The binder covered a stretch of β-sheet and a neighbouring hydrophobic patch formed partly by a helix. This surface belonged to a PqqD family protein from Deinococcus, and the binder was a 126-residue nanobody, numbered here sequentially along its chain.

Target sequence: MWEAHPEVLVTDLGDELVLMHTGSSQMFQLNGSGRVVWQALPATTRQIASTLTGAFEVEDSQAERDADTLLADLEAKNLIQRR

Starting nanobody: QVQLVESGGGLVQAGGSLRLSCAASGLTSDRVIMAWFRRAPGKEREFVAAIIWSVGVTYYADSVKGRFTISRDHAKNTVSLQMNSLRPEDTAVYYCAALLLNKRPLVPVNDNMDYWGQGTRVTVSA

Predicted structure:
């Protein structure tokens, strides 16, 4: 189960998010599918893949790969953590 | 063509104040993050402050929080950095930068700025 890191500040621009990790002063832009993934938190990888399939024209297996890739990237940047 | 031109740098004593300005031209969208970075001699460039142009939300590095204020002027297409309570460690070349929004699903902003100014030098004497 993934959740947003508690030190991340979020600014929602409607179709994009700007995130700032206050501990590191690093900022990130999330657009399109990245925003959809973030707003589904807290969630499992499977729930996130299901959300992507529901929101975009993508096959189930591709949505799972895309979710895995994005979640790994978000975790590496300390923007999400395991619950 | 996007151009960012900084001004307002100079020499100031510790405890003093200085106001930097960045004139932006050629931006065709308000979907942009404007930011200030700085590079001290012999050090890596570091983030100072940012503002989301459309909504005015601001972000600051911990080292400047409470002392520096970033602001925008829609009419003049400028971004300013008010620097108060300056310290010798604030000595650096300060750069204005811009990132156009709406790219990949995840973009690290601090490392992916689309446009940079030439910089303005700030020296804070003890």
């Amino acid at each position: 189960m993934w959740e947003a890191h508690p030190e991340v500040l979020v600014t929602d621009l409607g179709d994009e998010l700007v995130l700032m990790h206050t501990g590191s002063s690093q900022m990130f832009q999330l657009n399109g599918s990245g925003r959809v993934v973030w707003q589904a938190l807290p969630a499992t990888t499977r729930q996130i893949a299901s959300t992507l399939t529901g929101a975009f024209e993508v096959e189930d297996s591709q949505a799972e790969r895309d979710a895995d890739t994005l979640l790994a990237d978000l975790e590496a940047k300390n923007l999400i953590q395991r619950r | 063509q996007v151009q960012l031109v900084e001004s307002g740098g100079g020499l100031v004593q510790a405890g003093g104040s200085l106001r930097l300005s960045c004139a932006a031209s050629g931006l065709t969208s308000d979907r942009v993050i404007m930011a200030w970075f700085r590079r001290a001699p012999g050090k890596e460039r570091e983030f100072v402050a940012a503002i989301i142009w459309s909504v005015g939300v601001t972000y600051y590095a911990d080292s400047v929080k409470g002392r520096f204020t970033i602001s925008r002027d829609h009419a003049k297409n400028t971004v300013s950095l008010q620097m108060n309570s300056l310290r010798p460690e604030d000595t650096a070349v300060y750069y204005c930068a811009a990132l156009l929004l709406n790219k990949r699903p995840l973009v690290p902003v601090n490392d992916n700025m689309d446009y940079w100014g030439q910089g303005t030098r700030v020296t804070v004497s003890a």

The nanobody's CDR3 loop ran alongside target residues S25 to N31, pairing with their backbone and resting its L106 in the hydrophobic patch. CDR2, with help from CDR1 and the framework, covered target T11, L13, V18, M20 and M27.

Each step mutated the best design so far, called the parent sequence. The structures and effects on binding all came from a structure prediction model, so they are presumably sensible estimates, but none was measured.

## Step 1: R104T

The CDR3 mutation R104T left the ranking about the same and was not kept. Arginine and threonine both hydrogen-bonded to target N31 through their backbone, a kind of contact that can survive a large change of side chain. Elsewhere, binder F47 gained contact with target S25, while binder R31 lost its salt bridge to target D15.

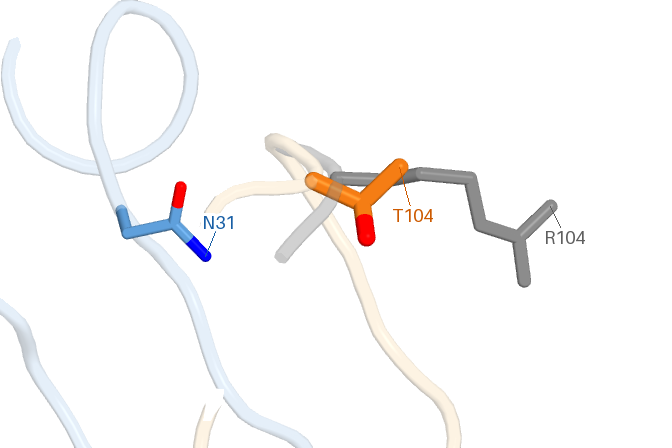
R104T beside target N31, with the old side chain in gray, the new one in orange and the target in blue. Each close-up shows one of several predicted models, with close polar atoms joined by dashes; some don't hold up in repeat predictions, and the text doesn't count them.

## Step 2: K103S

With K103S, also in CDR3, predicted affinity was essentially unchanged, so lysine stayed. Its backbone had hydrogen-bonded to target N31, whereas serine only grazed that residue. Neither this bond nor the positive charge seemed to contribute much.

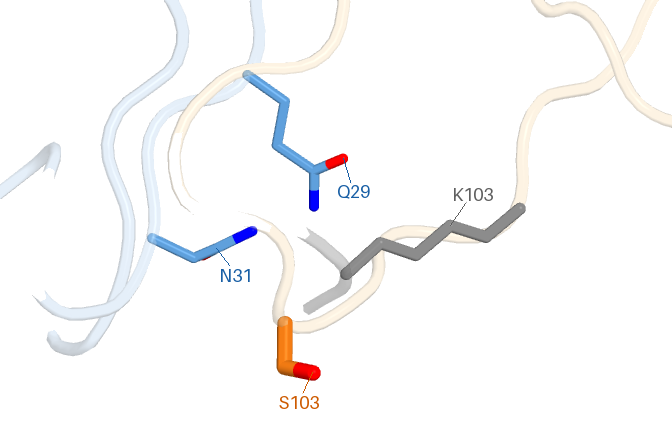
K103S with target Q29 and N31.

## Step 3: P108I

Further along CDR3, P108I ranked level with the parent sequence and was set aside. Isoleucine lay against target F28 and K77 just as proline had, so one nonpolar side chain replaced another without finding a new partner.

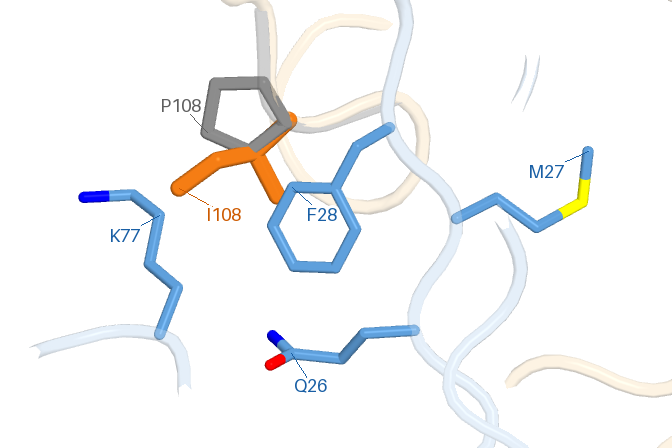
P108I near target Q26, M27, F28 and K77.

## Step 4: P108N

At the same position, P108N was predicted to improve binding and entered the parent sequence. Asparagine gave up the contact with target K77, stayed against F28 and formed a hydrogen bond to target Q26. Since isoleucine had brought no benefit, the gain probably came from the polar amide and not simply from removing proline.

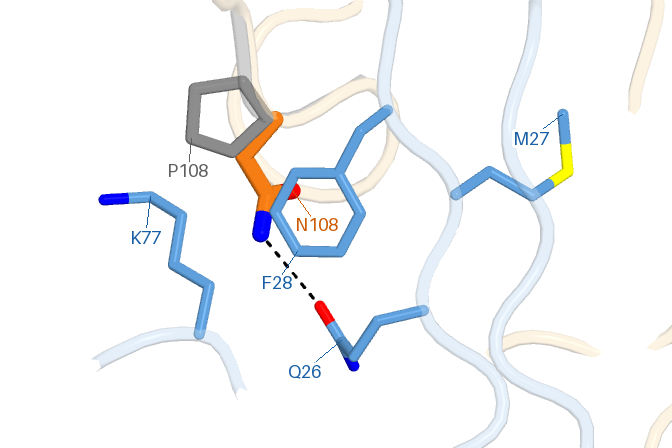
P108N near target Q26, M27, F28 and K77.

## Step 5: N102Y

N102Y in CDR3 was predicted to destabilize the complex and was rejected. Both residues made backbone hydrogen bonds to target Q29 and N31, so the contacts did not explain the loss. The compact asparagine may have suited the loop's shape better than a bulky ring.

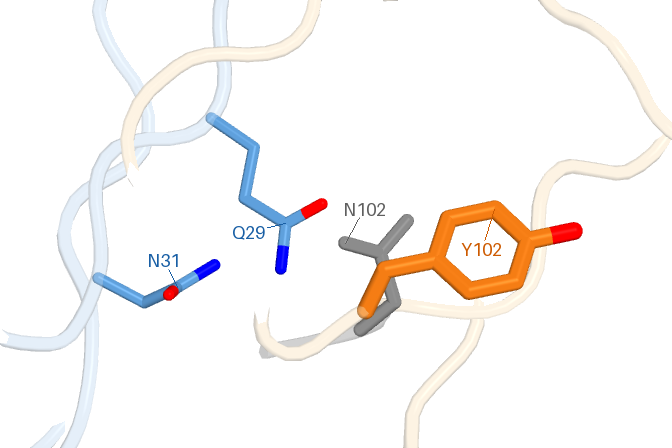
N102Y with target Q29 and N31.

## Step 6: K103N

K103N ranked better and was carried forward. In the parent sequence, lysine now only brushed target N31, whereas asparagine hydrogen-bonded to the backbone of target G32. Serine had not helped here earlier, which suggested that the amide's reach and bonding mattered more than the loss of lysine's charge.

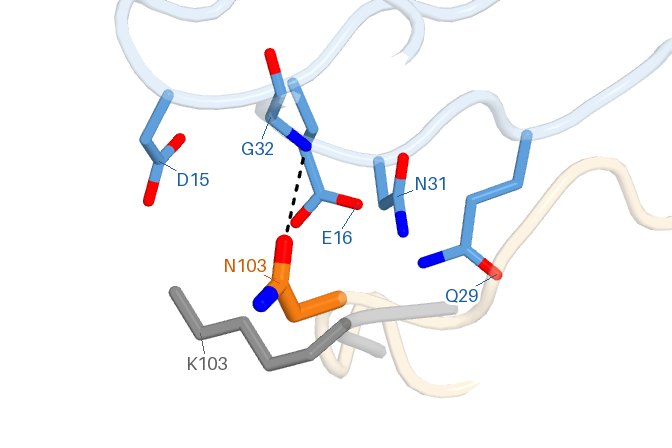
K103N among target D15, E16, Q29, N31 and G32.

## Step 7: L101F/N103D

The CDR3 pair L101F/N103D gave higher predicted affinity, and both mutations were retained. Leucine had touched target E16 and Q29, and the larger phenylalanine also reached L13. At binder position 103, aspartate traded the bond to target G32 for one from its own backbone to N31, while binder R104 lost its backbone pairing with N31. Wider nonpolar coverage was a possible benefit, but the mutations came together and neither could be credited alone.

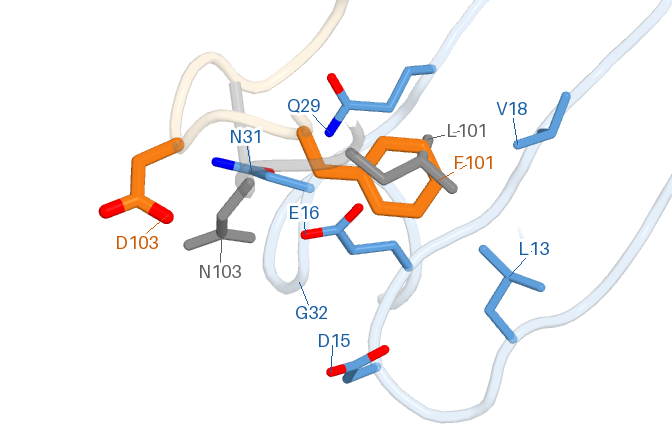
L101F/N103D with target L13, E16, Q29, N31 and G32.

## Step 8: Y59V

In CDR2, Y59V was predicted to impair binding, so tyrosine remained. It had hydrogen-bonded to target T11 and spread across V18, M20 and M27. Valine touched target M20, S25 and M27 but reached neither T11 nor V18. This part of the sheet apparently suited tyrosine's combination of a broad ring for nonpolar neighbours and a hydroxyl for the threonine.

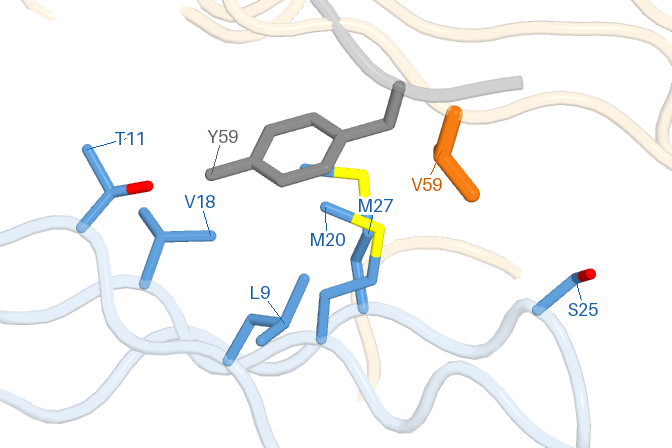
Y59V over target T11, V18, M20, S25 and M27.

## Step 9: I52F/R104N

I52F/R104N ranked far worse and was discarded. In CDR2, isoleucine had sat against target T11, L13 and V18, and phenylalanine lost the T11 contact. Binder position 104 kept its backbone bond to target N31, while another such bond shifted from binder D103 to N102. Because position 104 had tolerated threonine, a poorly fitting ring at 52 was the likelier cause, although this step did not isolate it.

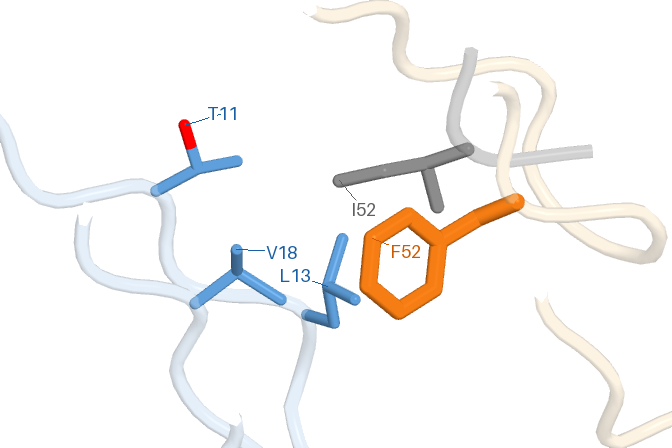
I52F against target T11, L13 and V18.

## Step 10: V107E/N110P

Together, the CDR3 mutations V107E/N110P were predicted to destabilize the complex severely, and neither was kept. Glutamate preserved valine's backbone pairing with target Q29 and also leaned against that residue. Binder N110 had hydrogen-bonded to the backbone of target S25 and M27 and touched Q26, but proline merely rested on M27. Among other shifts, binder N108 lost its bond to target Q26, and binder N102 its bond to Q29.

Proline has neither a side-chain amide nor a backbone NH, so it plausibly loosened this end of the loop. A cost from the new charge at 107 could not be excluded.

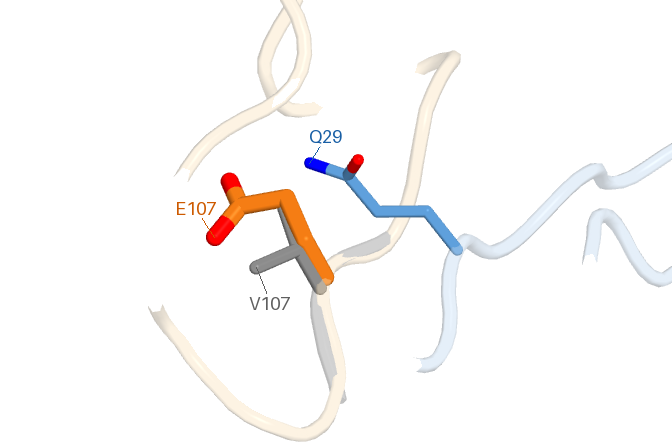
V107E beside target Q29.

## Step 11: L99F

Predicted affinity rose with L99F, near the start of CDR3, and the mutation joined the parent sequence. Leucine had made no consistent contact with the target. Phenylalanine reached target Q29, and binder F101 gained contact with target V18. The larger ring probably filled spare space and may have helped seat its neighbour.

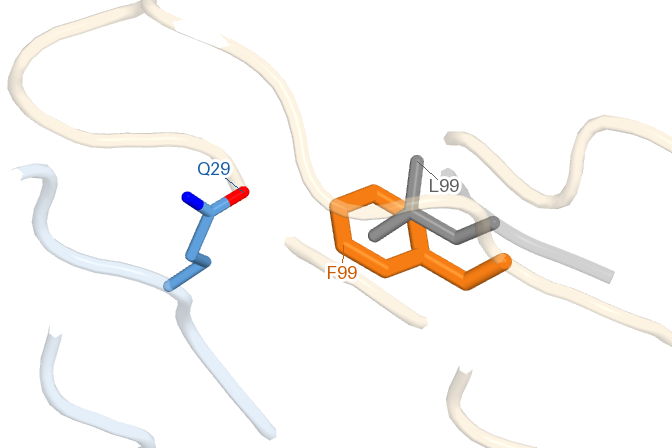
L99F beside target Q29.

## Step 12: D103T

D103T made no clear difference to the ranking, and aspartate stayed. Threonine maintained the same backbone hydrogen bond to target N31, suggesting that a negative charge was unnecessary here.

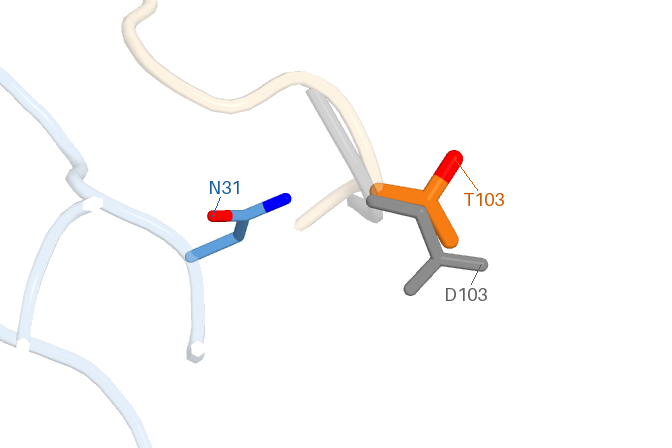
D103T beside target N31.

## Step 13: I52W

I52W lowered predicted affinity and was dropped. Tryptophan kept isoleucine's contacts with target T11, L13 and V18 and added M27, while binder N102 and R104 gained hydrogen bonds to target Q29. However, binder Y59 lost its contacts with target V18 and M27. The large indole seemed to gain ground at the expense of a useful neighbour. As with the phenylalanine variant, the result fitted a site better sized for isoleucine than for an aromatic ring.

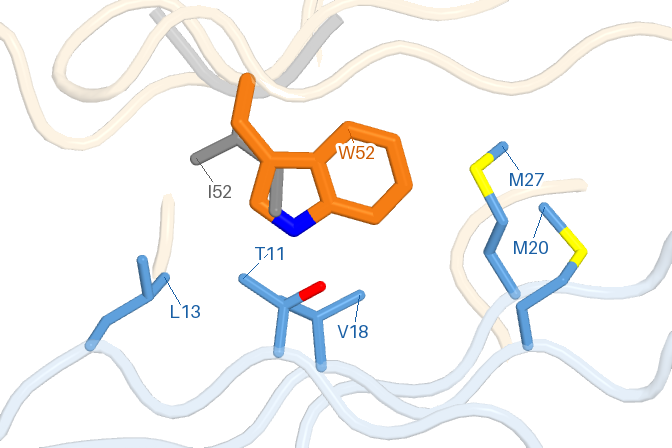
I52W against target T11, L13, V18, M20 and M27.

## Step 14: D103I/D111R

The CDR3 pair D103I/D111R ranked alongside the parent sequence and was not adopted. Isoleucine retained the backbone bond to target N31, and arginine, like the aspartate before it, only skimmed target Q26. The considerable change in charge probably mattered little because neither side chain was closely engaged.

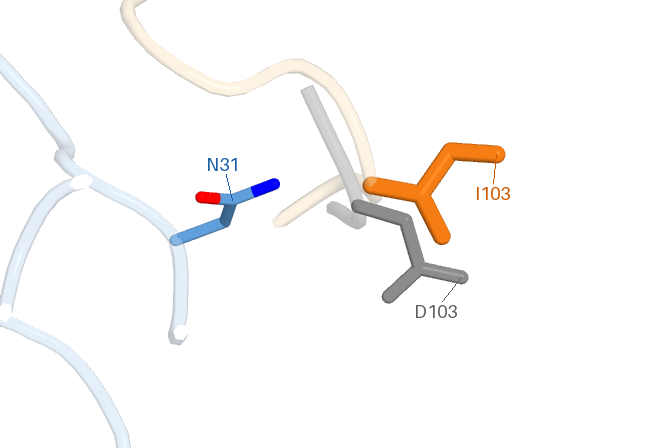
D103I beside target N31.

## Step 15: F99H/V107I

F99H/V107I was predicted to leave binding much as it was, so the parent sequence stood. Histidine replaced phenylalanine's packing against target Q29 with a hydrogen bond. Isoleucine kept valine's backbone pairing with Q29 and added some packing, while binder R104 regained its pairing with target N31. The mutations may each have been neutral, or their effects may have cancelled.

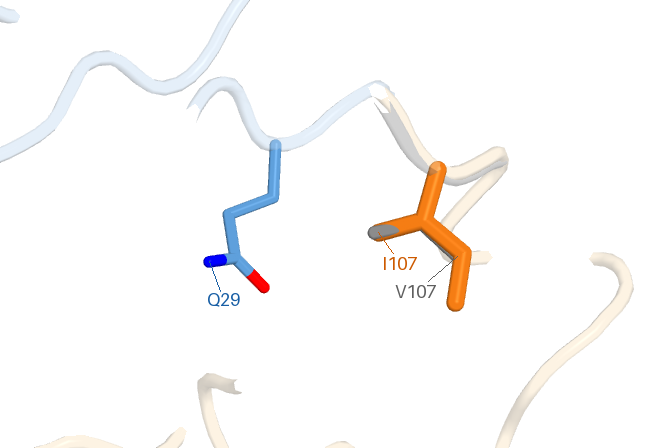
V107I beside target Q29.

## Step 16: L106I

Predicted stability held steady with L106I, and leucine was retained. It had nestled among target F28, L30, L70, D73, L74 and K77. Isoleucine lost F28 but kept the rest, and binder P105 came into contact with target L70. The patch appeared to accept either branching pattern in a hydrophobic side chain of this size.

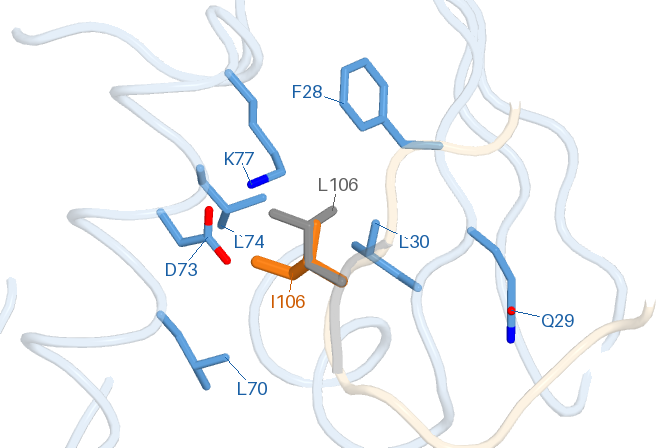
L106I among target F28, L30, L70, D73, L74 and K77.

## Step 17: F101D

F101D ranked about the same and was not carried forward. Phenylalanine had covered target L13, E16, V18 and Q29, whereas aspartate lost that packing and placed a negative charge near the acidic E16. Binder N102 and R104 gained backbone bonds to target N31 as D103 lost its own. These shifts may have compensated, but the contacts did not readily explain the tie, which cautioned against crediting the ring for step 7.

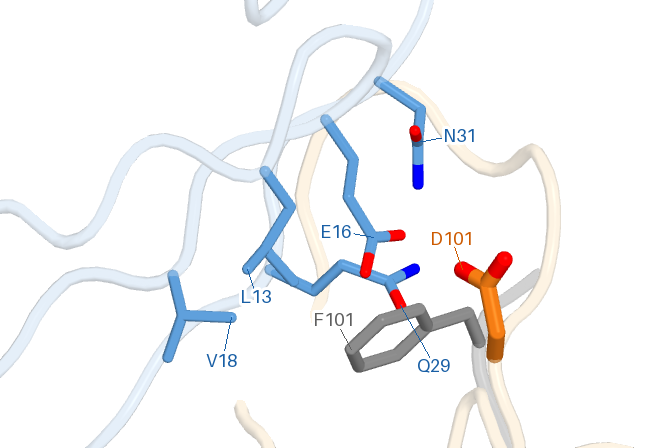
F101D with target L13, E16, V18, Q29 and N31.

## The resulting design

The best design emerged from step 11 and carried L99F/L101F/K103D/P108N relative to the start, all in CDR3. It ranked far better than the starting nanobody, and its interface was predicted with confidence.

Final nanobody: QVQLVESGGGLVQAGGSLRLSCAASGLTSDRVIMAWFRRAPGKEREFVAAIIWSVGVTYYADSVKGRFTISRDHAKNTVSLQMNSLRPEDTAVYYCAAFLFNDRPLVNVNDNMDYWGQGTRVTVSA

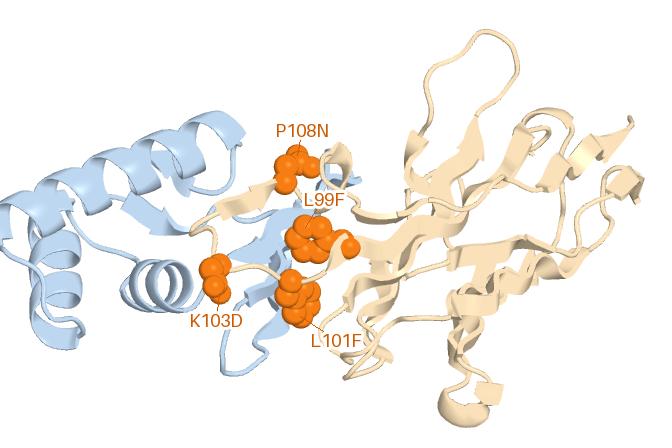
The whole final complex, with the target in pale blue, the binder in pale orange and the side chains of L99F/L101F/K103D/P108N as orange spheres.

## What the target wanted

The predictions favored a CDR3 that paired with the target's backbone, through binder P105, V107 and V109 opposite target N31, Q29 and M27. Around that pairing, they favored an amide at binder 108 to bond with target Q26, and a ring at 99 to reach target Q29. Binder N110 supplied further hydrogen bonds, and either leucine or isoleucine at 106 occupied the hydrophobic patch. Across the sheet, the preferred arrangement was a branched aliphatic I52 beside the ring and hydroxyl of Y59, both in CDR2.

Binder positions 103 and 104, which mostly bonded through their backbone, allowed several side chains, as did the peripheral 111. Position 101 was also permissive despite its broad contact with the target.

The predictions argued against aromatic bulk at binder 52, tyrosine at 102 and shrinking Y59 to valine. They strongly disfavored glutamate at 107 combined with proline at 110, most likely because hydrogen bonds along the target's strand were lost.